Researcher: The target is a bacterial cell division protein: MNQNNNKTLKNELEDLQYELSIVLEAMLLYAGVKREKLENAIEAYIDNIDNVLENSNKEGVDEILEVVEFLKNKYKDFFQ

The starting antibody Fv, numbered sequentially along each chain, is: VH: QVQLQESGPGLVKPSETLSLTCTVSGFSLSSYDLHWVRQAPGKGLEWLGVIDPDGDTNYNTPFTSRLTISVDTSKNQFSLKLSSVTAADTAVYYCARPLLLYATHWGQGTLVTVSS VL: EIVLTQSPDFQSVTPKEKVTITCRASQSISRNFHWYQQKPDQSPKLLIKHISVRMSGIPSRFSGSGSGTDFTLTINSLEAEDAATYYCQQLSLFQVTFGQGTKLEIK

Structure prediction before any mutation:
């Protein structure tokens, strides 16, 4: 019984991880990231999110939008 | 300029502990998992385990009793220790860093030979 | 635990021919399934992520397909530089598994 619940939770976590990963990719593409630069943009997003948000007073979606705008300014060659 | 470099002794005696270090640069250890993968000569890739940024590990089942993966964030280093080695542990050992759910960066690998 | 079985283990192929490599999983797996290429004395290189998505810089002659337990890597019009060993990989339940490899040689 505990093993079945743990397997179900792990499957749900894996599905969620995949879904979040493709939403991140789609968001970056929609924001104008070139497909050949997508992996670079994902790395830049991951590498910079904590620093950008450290002194931010924004919440929710606006936090993510702030990170994307930072990427557009710092990594112009990744974008269309 | 993500770089990963494995280092350690090339020769280990049977029954001893194999110790390897993966030195990394160009990314924050707090943001990425780190995997260890090995490859016996002429054989396929074998996943050993992973360590996440919080220091939590998951090991491939056959290795759970012998394998320790650890991280020293102040030195940008990951470590692998494999105890009680035999000739079957002779392999090239790789560290690899994923991007999300797939490994995009690999070290060059280091050969470890287990021999008397 | 999930076992990935590749077919064939080895194939000698003529340039410009189509090559098909299969990978069968012992249980149904998710979209966390990837293909790697490894040339002699080199580290593995990620070719295709998530079954069918080519990584940047990977030629269009490489394609992936499949679902559930059956997956395929196809090389349309093989080139000499494609001589390598190919591995499928899955991540499920926080475990990583590789197939045993498929070695392609030119001739």
């Amino acid at each position: 019984m505990n093993q079945n619940n743990n397997k179900t939770l792990k499957n749900e976590l894996e599905d969620l991880q995949y879904e979040l990963s493709i939403v991140l990719e789609a968001m970056l593409l929609y924001a104008g990231v070139k497909r050949e630069k997508l992996e670079n943009a994902i790395e830049a997003y991951i590498d910079n999110i904590d620093n950008v948000l450290e002194n931010s007073n924004k919440e929710g979606v606006d936090e993510i939008l702030e990170v994307v705008e930072f990427l557009k300014n710092k990594y112009k060659d990744f974008f269309q | 300029q993500v770089q990963l470099q494995e280092s350690g002794p090339g020769l280990v005696k049977p029954s001893e502990t194999l110790s390897l270090t993966c030195t990394v640069s160009g990314f924050s250890l707090s943001s990425y998992d780190l995997h260890w993968v090995r490859q016996a000569p002429g054989k396929g890739l074998e996943w050993l385990g992973v360590i996440d940024p919080d220091g939590d590990t998951n090991y491939n089942t056959p290795f759970t009793s012998r394998l320790t993966i650890s991280v020293d964030t102040s030195k940008n280093q990951f470590s692998l220790k494999l105890s009680s080695v035999t000739a079957a542990d002779t392999a090239v050992y790789y560290c690899a860093r994923p991007l999300l759910l797939y490994a995009t960066h690999w070290g060059q690998g280091t050969l470890v030979t287990v021999s008397s | 635990e999930i076992v990935l079985t590749q077919s064939p283990d080895f194939q000698s192929v003529t340039p410009k021919e189509k090559v098909t490599i299969t990978c069968r999983a012992s249980q149904s797996i998710s979209r966390n399934f990837h293909w790697y290429q490894q040339k002699p004395d080199q580290s593995p290189k990620l070719l295709i992520k998530h079954i069918s998505v080519r990584m940047s810089g990977i030629p269009s002659r490489f394609s992936g397909s499949g679902s559930g337990t059956d997956f395929t890597l196809t090389i349309n019009s093989l080139e000499a530089e494609d001589a390598a060993t190919y591995y499928c990989q899955q991540l499920s339940l926080f475990q990583v598994t590789f197939g045993q490899g498929t070695k392609l040689e030119i001739k």

Modeller: All structures and outcomes here are computed predictions, not experimental measurements.

Researcher: With H: and L: marking the binder's heavy and light chains, and target residues unprefixed, what does H:p.Phe27Tyr + L:p.His50Tyr + L:p.Leu93Thr do?

Modeller: It scores about level with the start, which remains the template, our best design so far. L:Tyr50 keeps the packing on Tyr18 and adds Ile22. L:Thr93 trades Lys10 for Leu13 while retaining the backbone hydrogen bond to Glu14. Hydrogen bonds to Glu25 and Glu39 disappear elsewhere, perhaps offsetting the added packing.

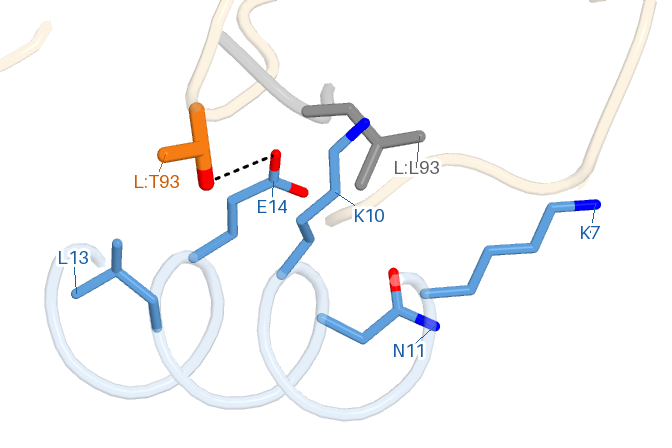
L:p.Leu93Thr near Lys10, Leu13 and Glu14, with the old side chain gray, the new one orange and target residues blue. Only one of the repeated predictions is pictured each time, with dashes for its possible hydrogen bonds; a bond that most other predictions lack is treated as absent in the text.

Researcher: What about H:p.Leu99Asn + H:p.Leu101Thr + L:p.Arg31Leu?

Modeller: This step is predicted to impair binding. H:Asn99 exchanges some packing for hydrogen bonds to Glu39 and Glu43. However, the shorter H:Thr101 loses Gln17, and L:Leu31 rests against Tyr18 without the arginine's hydrogen bond.

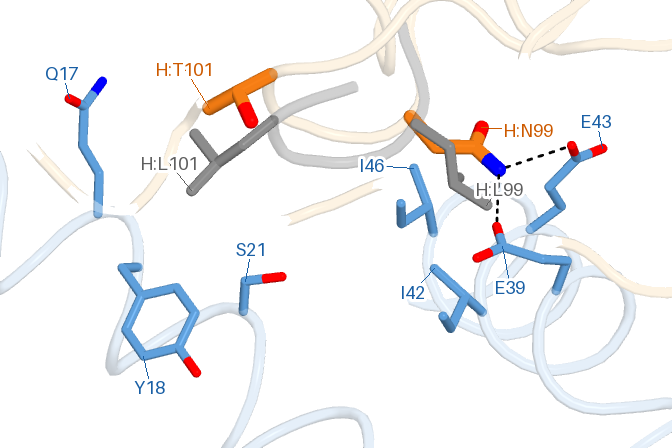
H:p.Leu99Asn + H:p.Leu101Thr with Gln17, Glu39, Ile42 and Glu43.

Researcher: And L:p.Lys49Asp + L:p.Ser92Arg + L:p.Leu93Ile?

Modeller: That scores far below the template. Reversing the charge of framework residue L:Lys49 removes its salt bridge to Glu25 and may repel this acidic patch. L:Arg92 gains a salt bridge to Glu14, but L:Ile93 gives up the backbone hydrogen bond there, along with the packing on Lys10.

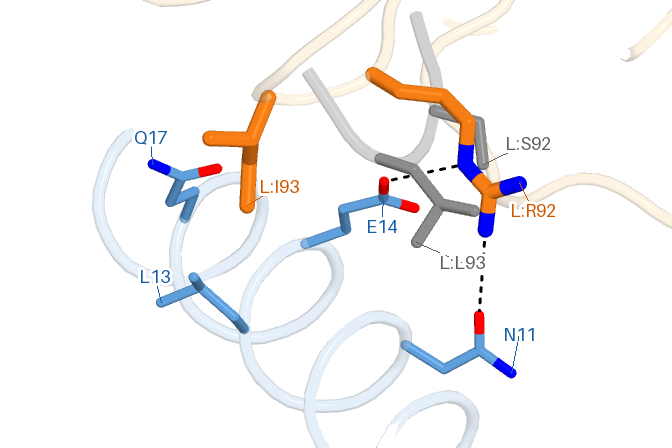
L:p.Ser92Arg + L:p.Leu93Ile near Asn11, Leu13 and Glu14, with the old binder laid onto the new pose.

Researcher: How does H:p.Leu99His + L:p.Lys49Met + L:p.Phe94Arg fare?

Modeller: It is predicted to impair binding severely. No reliable pose emerges, so the new contacts are unknown. Uncharged methionine cannot replace the salt bridge from L:Lys49 to Glu25, though the other edits may also contribute.

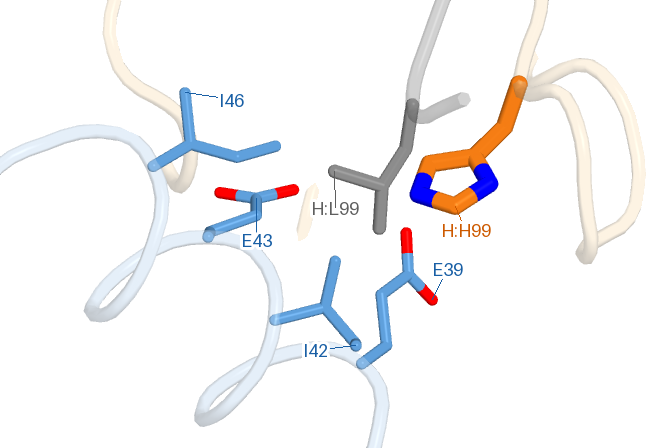
H:p.Leu99His with Glu39, Ile42 and Glu43.

Researcher: What happens with H:p.Ser28Ile + H:p.Arg97Lys + H:p.Leu99Asn?

Modeller: This scores above the template and replaces it. In CDR-H1, H:Ile28 packs against Asp47, which serine only grazes, and bonds to it through its own backbone. In CDR-H3, H:Lys97 preserves the Glu43 salt bridge. H:Asn99 swaps packing on Glu39 for hydrogen bonds to its side chain and backbone, while H:Tyr102 and H:His105 gain bonds to Glu39 and Glu43, respectively. An amide plausibly suits these acids, but the same edit appears in the second step, so context seems to matter.

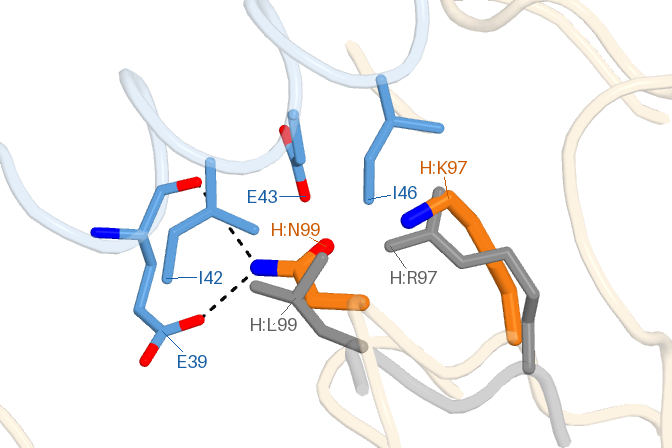
H:p.Arg97Lys + H:p.Leu99Asn with Glu39, Ile42 and Glu43.

Researcher: From there, what does H:p.Tyr32Lys + L:p.Lys49Arg + L:p.Ser56Arg give?

Modeller: A design scoring far below the template, with no dependable placement on the target. It removes the H:Tyr32 ring from Ile46 and Asp47 and alters L:Lys49, which in the template bridges Glu25 and Glu39. Extra positive charge alone apparently does not satisfy this acidic surface.

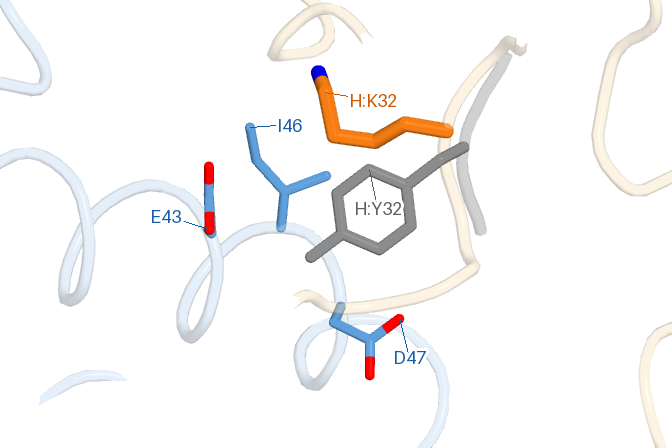
H:p.Tyr32Lys with Glu43, Ile46 and Asp47.

Researcher: And H:p.Leu100Tyr + L:p.Arg31Tyr + L:p.Leu93Ile?

Modeller: Together they are predicted to impair binding. H:Leu100 nestles against Ser21, Leu24 and Ile42, whereas tyrosine finds no stable contact, perhaps because of its bulk. L:Tyr31 keeps the Tyr18 packing without the hydrogen bond, and L:Ile93 loses Lys10.

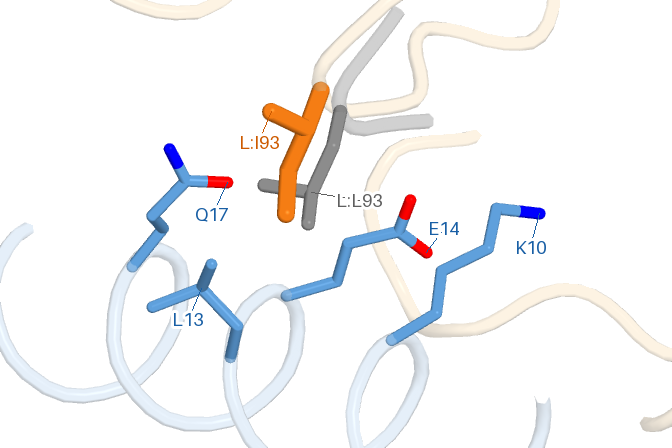
L:p.Leu93Ile with Lys10, Leu13 and Glu14.

Researcher: What of H:p.Gly26Asn + L:p.Ser56Glu + L:p.Leu93Ile?

Modeller: It scores below the template. H:Asn26 makes no lasting contact, and nearby H:Ile28 loses its backbone bond to Asp47, possibly because the loop needs glycine's flexibility. L:Glu56 now presses against the like-charged Glu36, and L:Ile93 again drops Lys10.

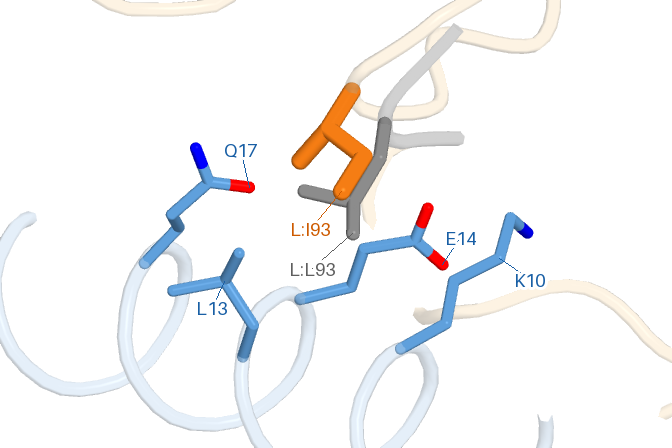
L:p.Leu93Ile beside Lys10, Leu13, Glu14 and Gln17.

Researcher: How about H:p.Asn99Leu + L:p.Asn32Phe + L:p.Ser92Asn?

Modeller: This step is predicted to impair binding. L:Phe32 adds packing on Glu14, Gln17 and Tyr18, and L:Asn92 on Lys10. But the restored H:Leu99 loses asparagine's hydrogen bonds to Glu39, and H:Tyr102 loses its bond there too, which may outweigh those gains.

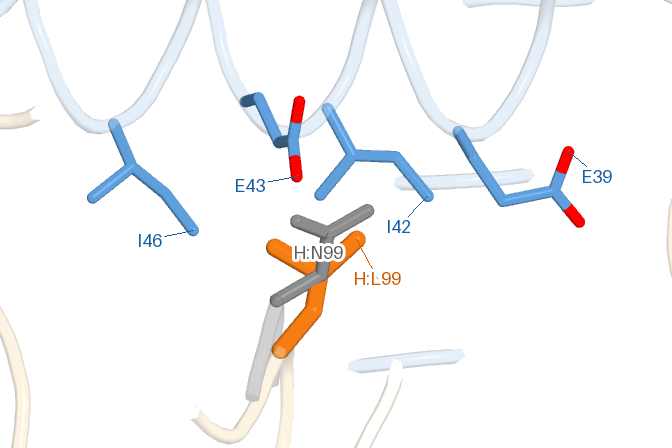
H:p.Asn99Leu with Glu39, Ile42 and Glu43.

Researcher: What does H:p.Ser31Asn + L:p.Arg31Lys + L:p.Asn32Phe do?

Modeller: It is predicted to improve binding and becomes the template. H:Asn31 packs against Ile46, which serine hardly reaches, and hydrogen-bonds to Asp47. In CDR-L1, L:Lys31 stays against Tyr18 without the hydrogen bond, while L:Phe32 turns glancing contacts into packing on Gln17 and Tyr18. This time the ring accompanies H:Asn99, which gains a bond to Glu43. No single edit can take the credit.

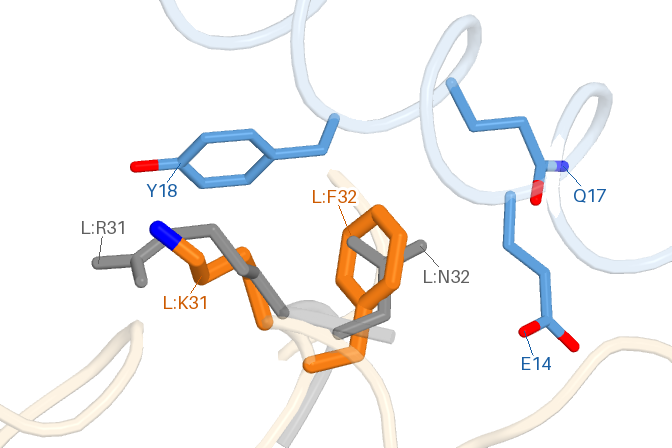
L:p.Arg31Lys + L:p.Asn32Phe with Glu14, Gln17 and Tyr18.

Researcher: And H:p.Thr104Leu + L:p.Ser92Thr + L:p.Leu93Ser?

Modeller: The result scores far below the template. H:Leu104 loses threonine's contact with Glu39, and the small L:Ser93 gives up both the packing on Lys10 and Leu13 and the backbone bond to Glu14. L:Thr92 stays peripheral, while H:Asn99 loses part of its hydrogen bonding.

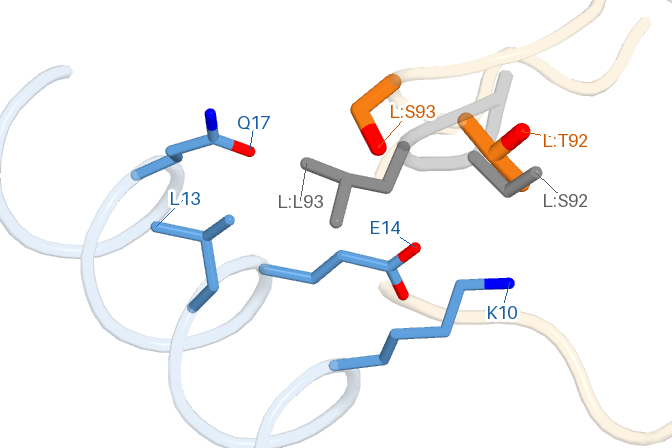
L:p.Ser92Thr + L:p.Leu93Ser with Lys10, Leu13 and Glu14.

Researcher: What comes of H:p.Tyr32Arg + H:p.Lys97Arg + L:p.Phe32Tyr?

Modeller: It is predicted to impair binding greatly, and the pose is too uncertain for contacts to explain why. Losing H:Tyr32, which engages Glu43, Ile46 and Asp47, is a plausible cause shared with the sixth step.

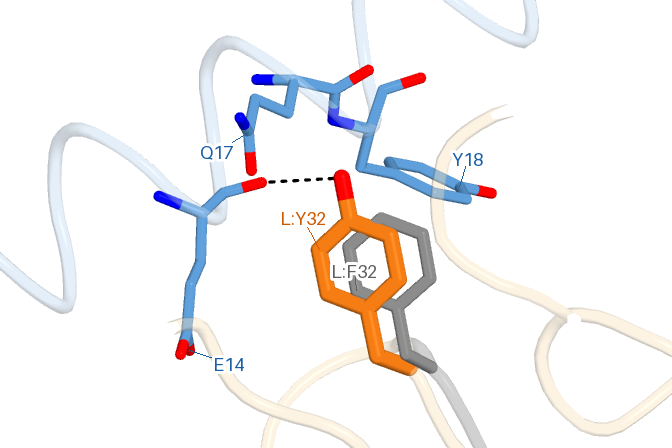
L:p.Phe32Tyr with Glu14, Gln17 and Tyr18.

Researcher: How does H:p.Leu100Arg + L:p.Ser30Lys + L:p.Ser56Pro compare?

Modeller: It scores below the template. H:Arg100 leaves Ser21, Leu24 and Ile42 for Ile46, suggesting that this largely nonpolar patch suits a long, charged side chain poorly. H:Ile28 and H:Asn99 also lose hydrogen bonds, although L:Lys30 gains a salt bridge to Asp15 and L:Pro56 keeps the Glu36 contact.

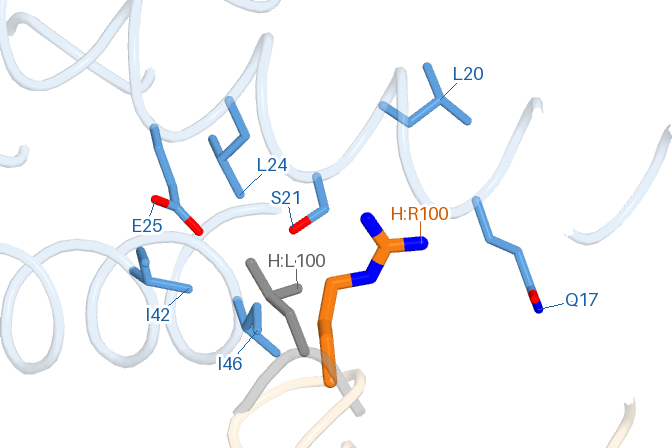
H:p.Leu100Arg with Ser21, Leu24, Ile42 and Ile46.

Researcher: And H:p.Asn99Met + H:p.Leu100Phe + H:p.His105Gln?

Modeller: That combination scores far below the template. H:Phe100 keeps leucine's contacts and adds Ile46, but H:Met99 offers Glu39 and Glu43 only packing, and H:Gln105 loses histidine's bond to Glu43. The lost hydrogen bonds probably matter more than the added surface.

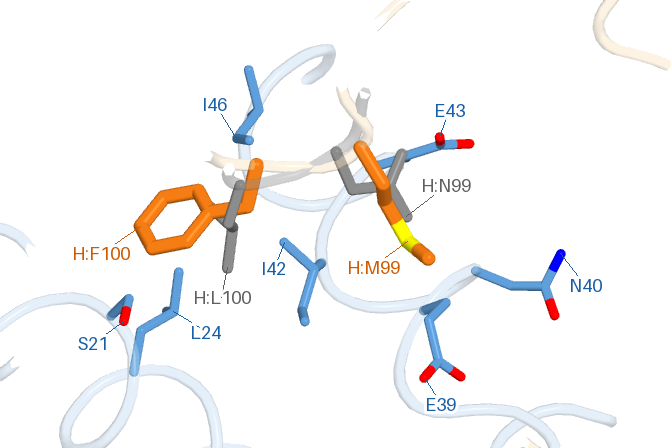
H:p.Asn99Met + H:p.Leu100Phe with Ser21, Leu24, Glu39, Ile42 and Glu43.

Researcher: What about H:p.Ile28Leu + H:p.Leu101Asp + L:p.Phe32Tyr?

Modeller: These edits are predicted to impair binding. H:Leu28 preserves the Asp47 contacts, and L:Tyr32 trades Gln17 packing for Glu14 while bonding to the target's backbone. H:Asp101 loses a faint Gln17 contact and adds negative charge near an acidic target. That charge, or H:Asn31 letting go of Ile46 and Asp47, may explain the decline.

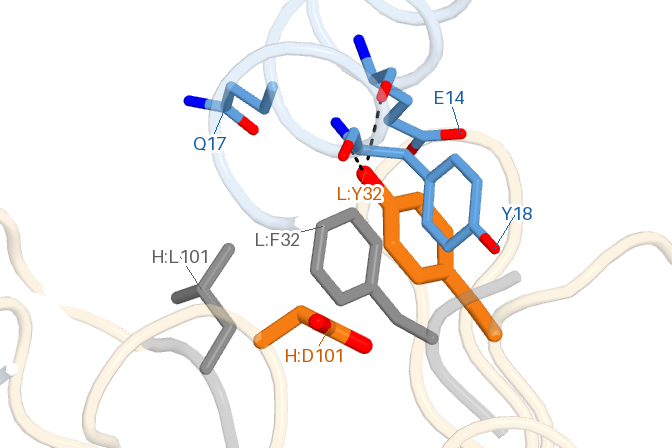
H:p.Leu101Asp + L:p.Phe32Tyr with Glu14, Gln17 and Tyr18.

Researcher: Which design is best overall?

Modeller: The template from the tenth step, carrying H:p.Ser28Ile + H:p.Ser31Asn + H:p.Arg97Lys + H:p.Leu99Asn + L:p.Arg31Lys + L:p.Asn32Phe. It scores above the start, with moderate confidence in its predicted interface: VH: QVQLQESGPGLVKPSETLSLTCTVSGFILSNYDLHWVRQAPGKGLEWLGVIDPDGDTNYNTPFTSRLTISVDTSKNQFSLKLSSVTAADTAVYYCAKPNLLYATHWGQGTLVTVSS VL: EIVLTQSPDFQSVTPKEKVTITCRASQSISKFFHWYQQKPDQSPKLLIKHISVRMSGIPSRFSGSGSGTDFTLTINSLEAEDAATYYCQQLSLFQVTFGQGTKLEIK

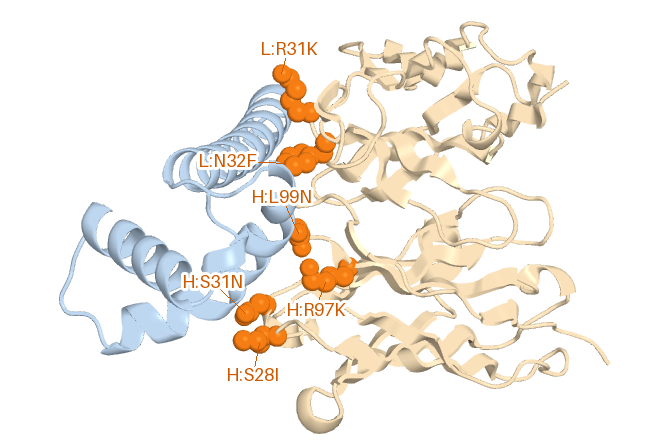
The whole final complex, with the target pale blue, the binder pale orange and side chains that differ from the start as orange spheres.

Researcher: What does this target want from a binder?

Modeller: Since the edits come in groups, each preference is an inference. Along the helix bearing Glu39, Glu43 and Asp47, the predictions favor hydrogen bond donors: H:Asn31, H:Tyr32, H:Asn99, H:Tyr102 and H:His105, with packing from H:Ile28 and H:Thr104. They also favor salt bridges from H:Lys97 to Glu43 and from L:Lys49 to Glu25 and Glu39.

Nonpolar side chains appear to suit other patches: H:Leu100 against Leu24 and Ile42, L:Phe32 against Gln17 and Tyr18, and L:Leu93 against Lys10 and Leu13.

The predictions argue against replacing L:Lys49 or H:Tyr32, making H:Asn99 nonpolar, enlarging H:Leu100, adding a hydroxyl to L:Phe32, or changing L:Leu93 to isoleucine or serine. They favor added packing that leaves the polar network around Glu39 and Glu43 intact.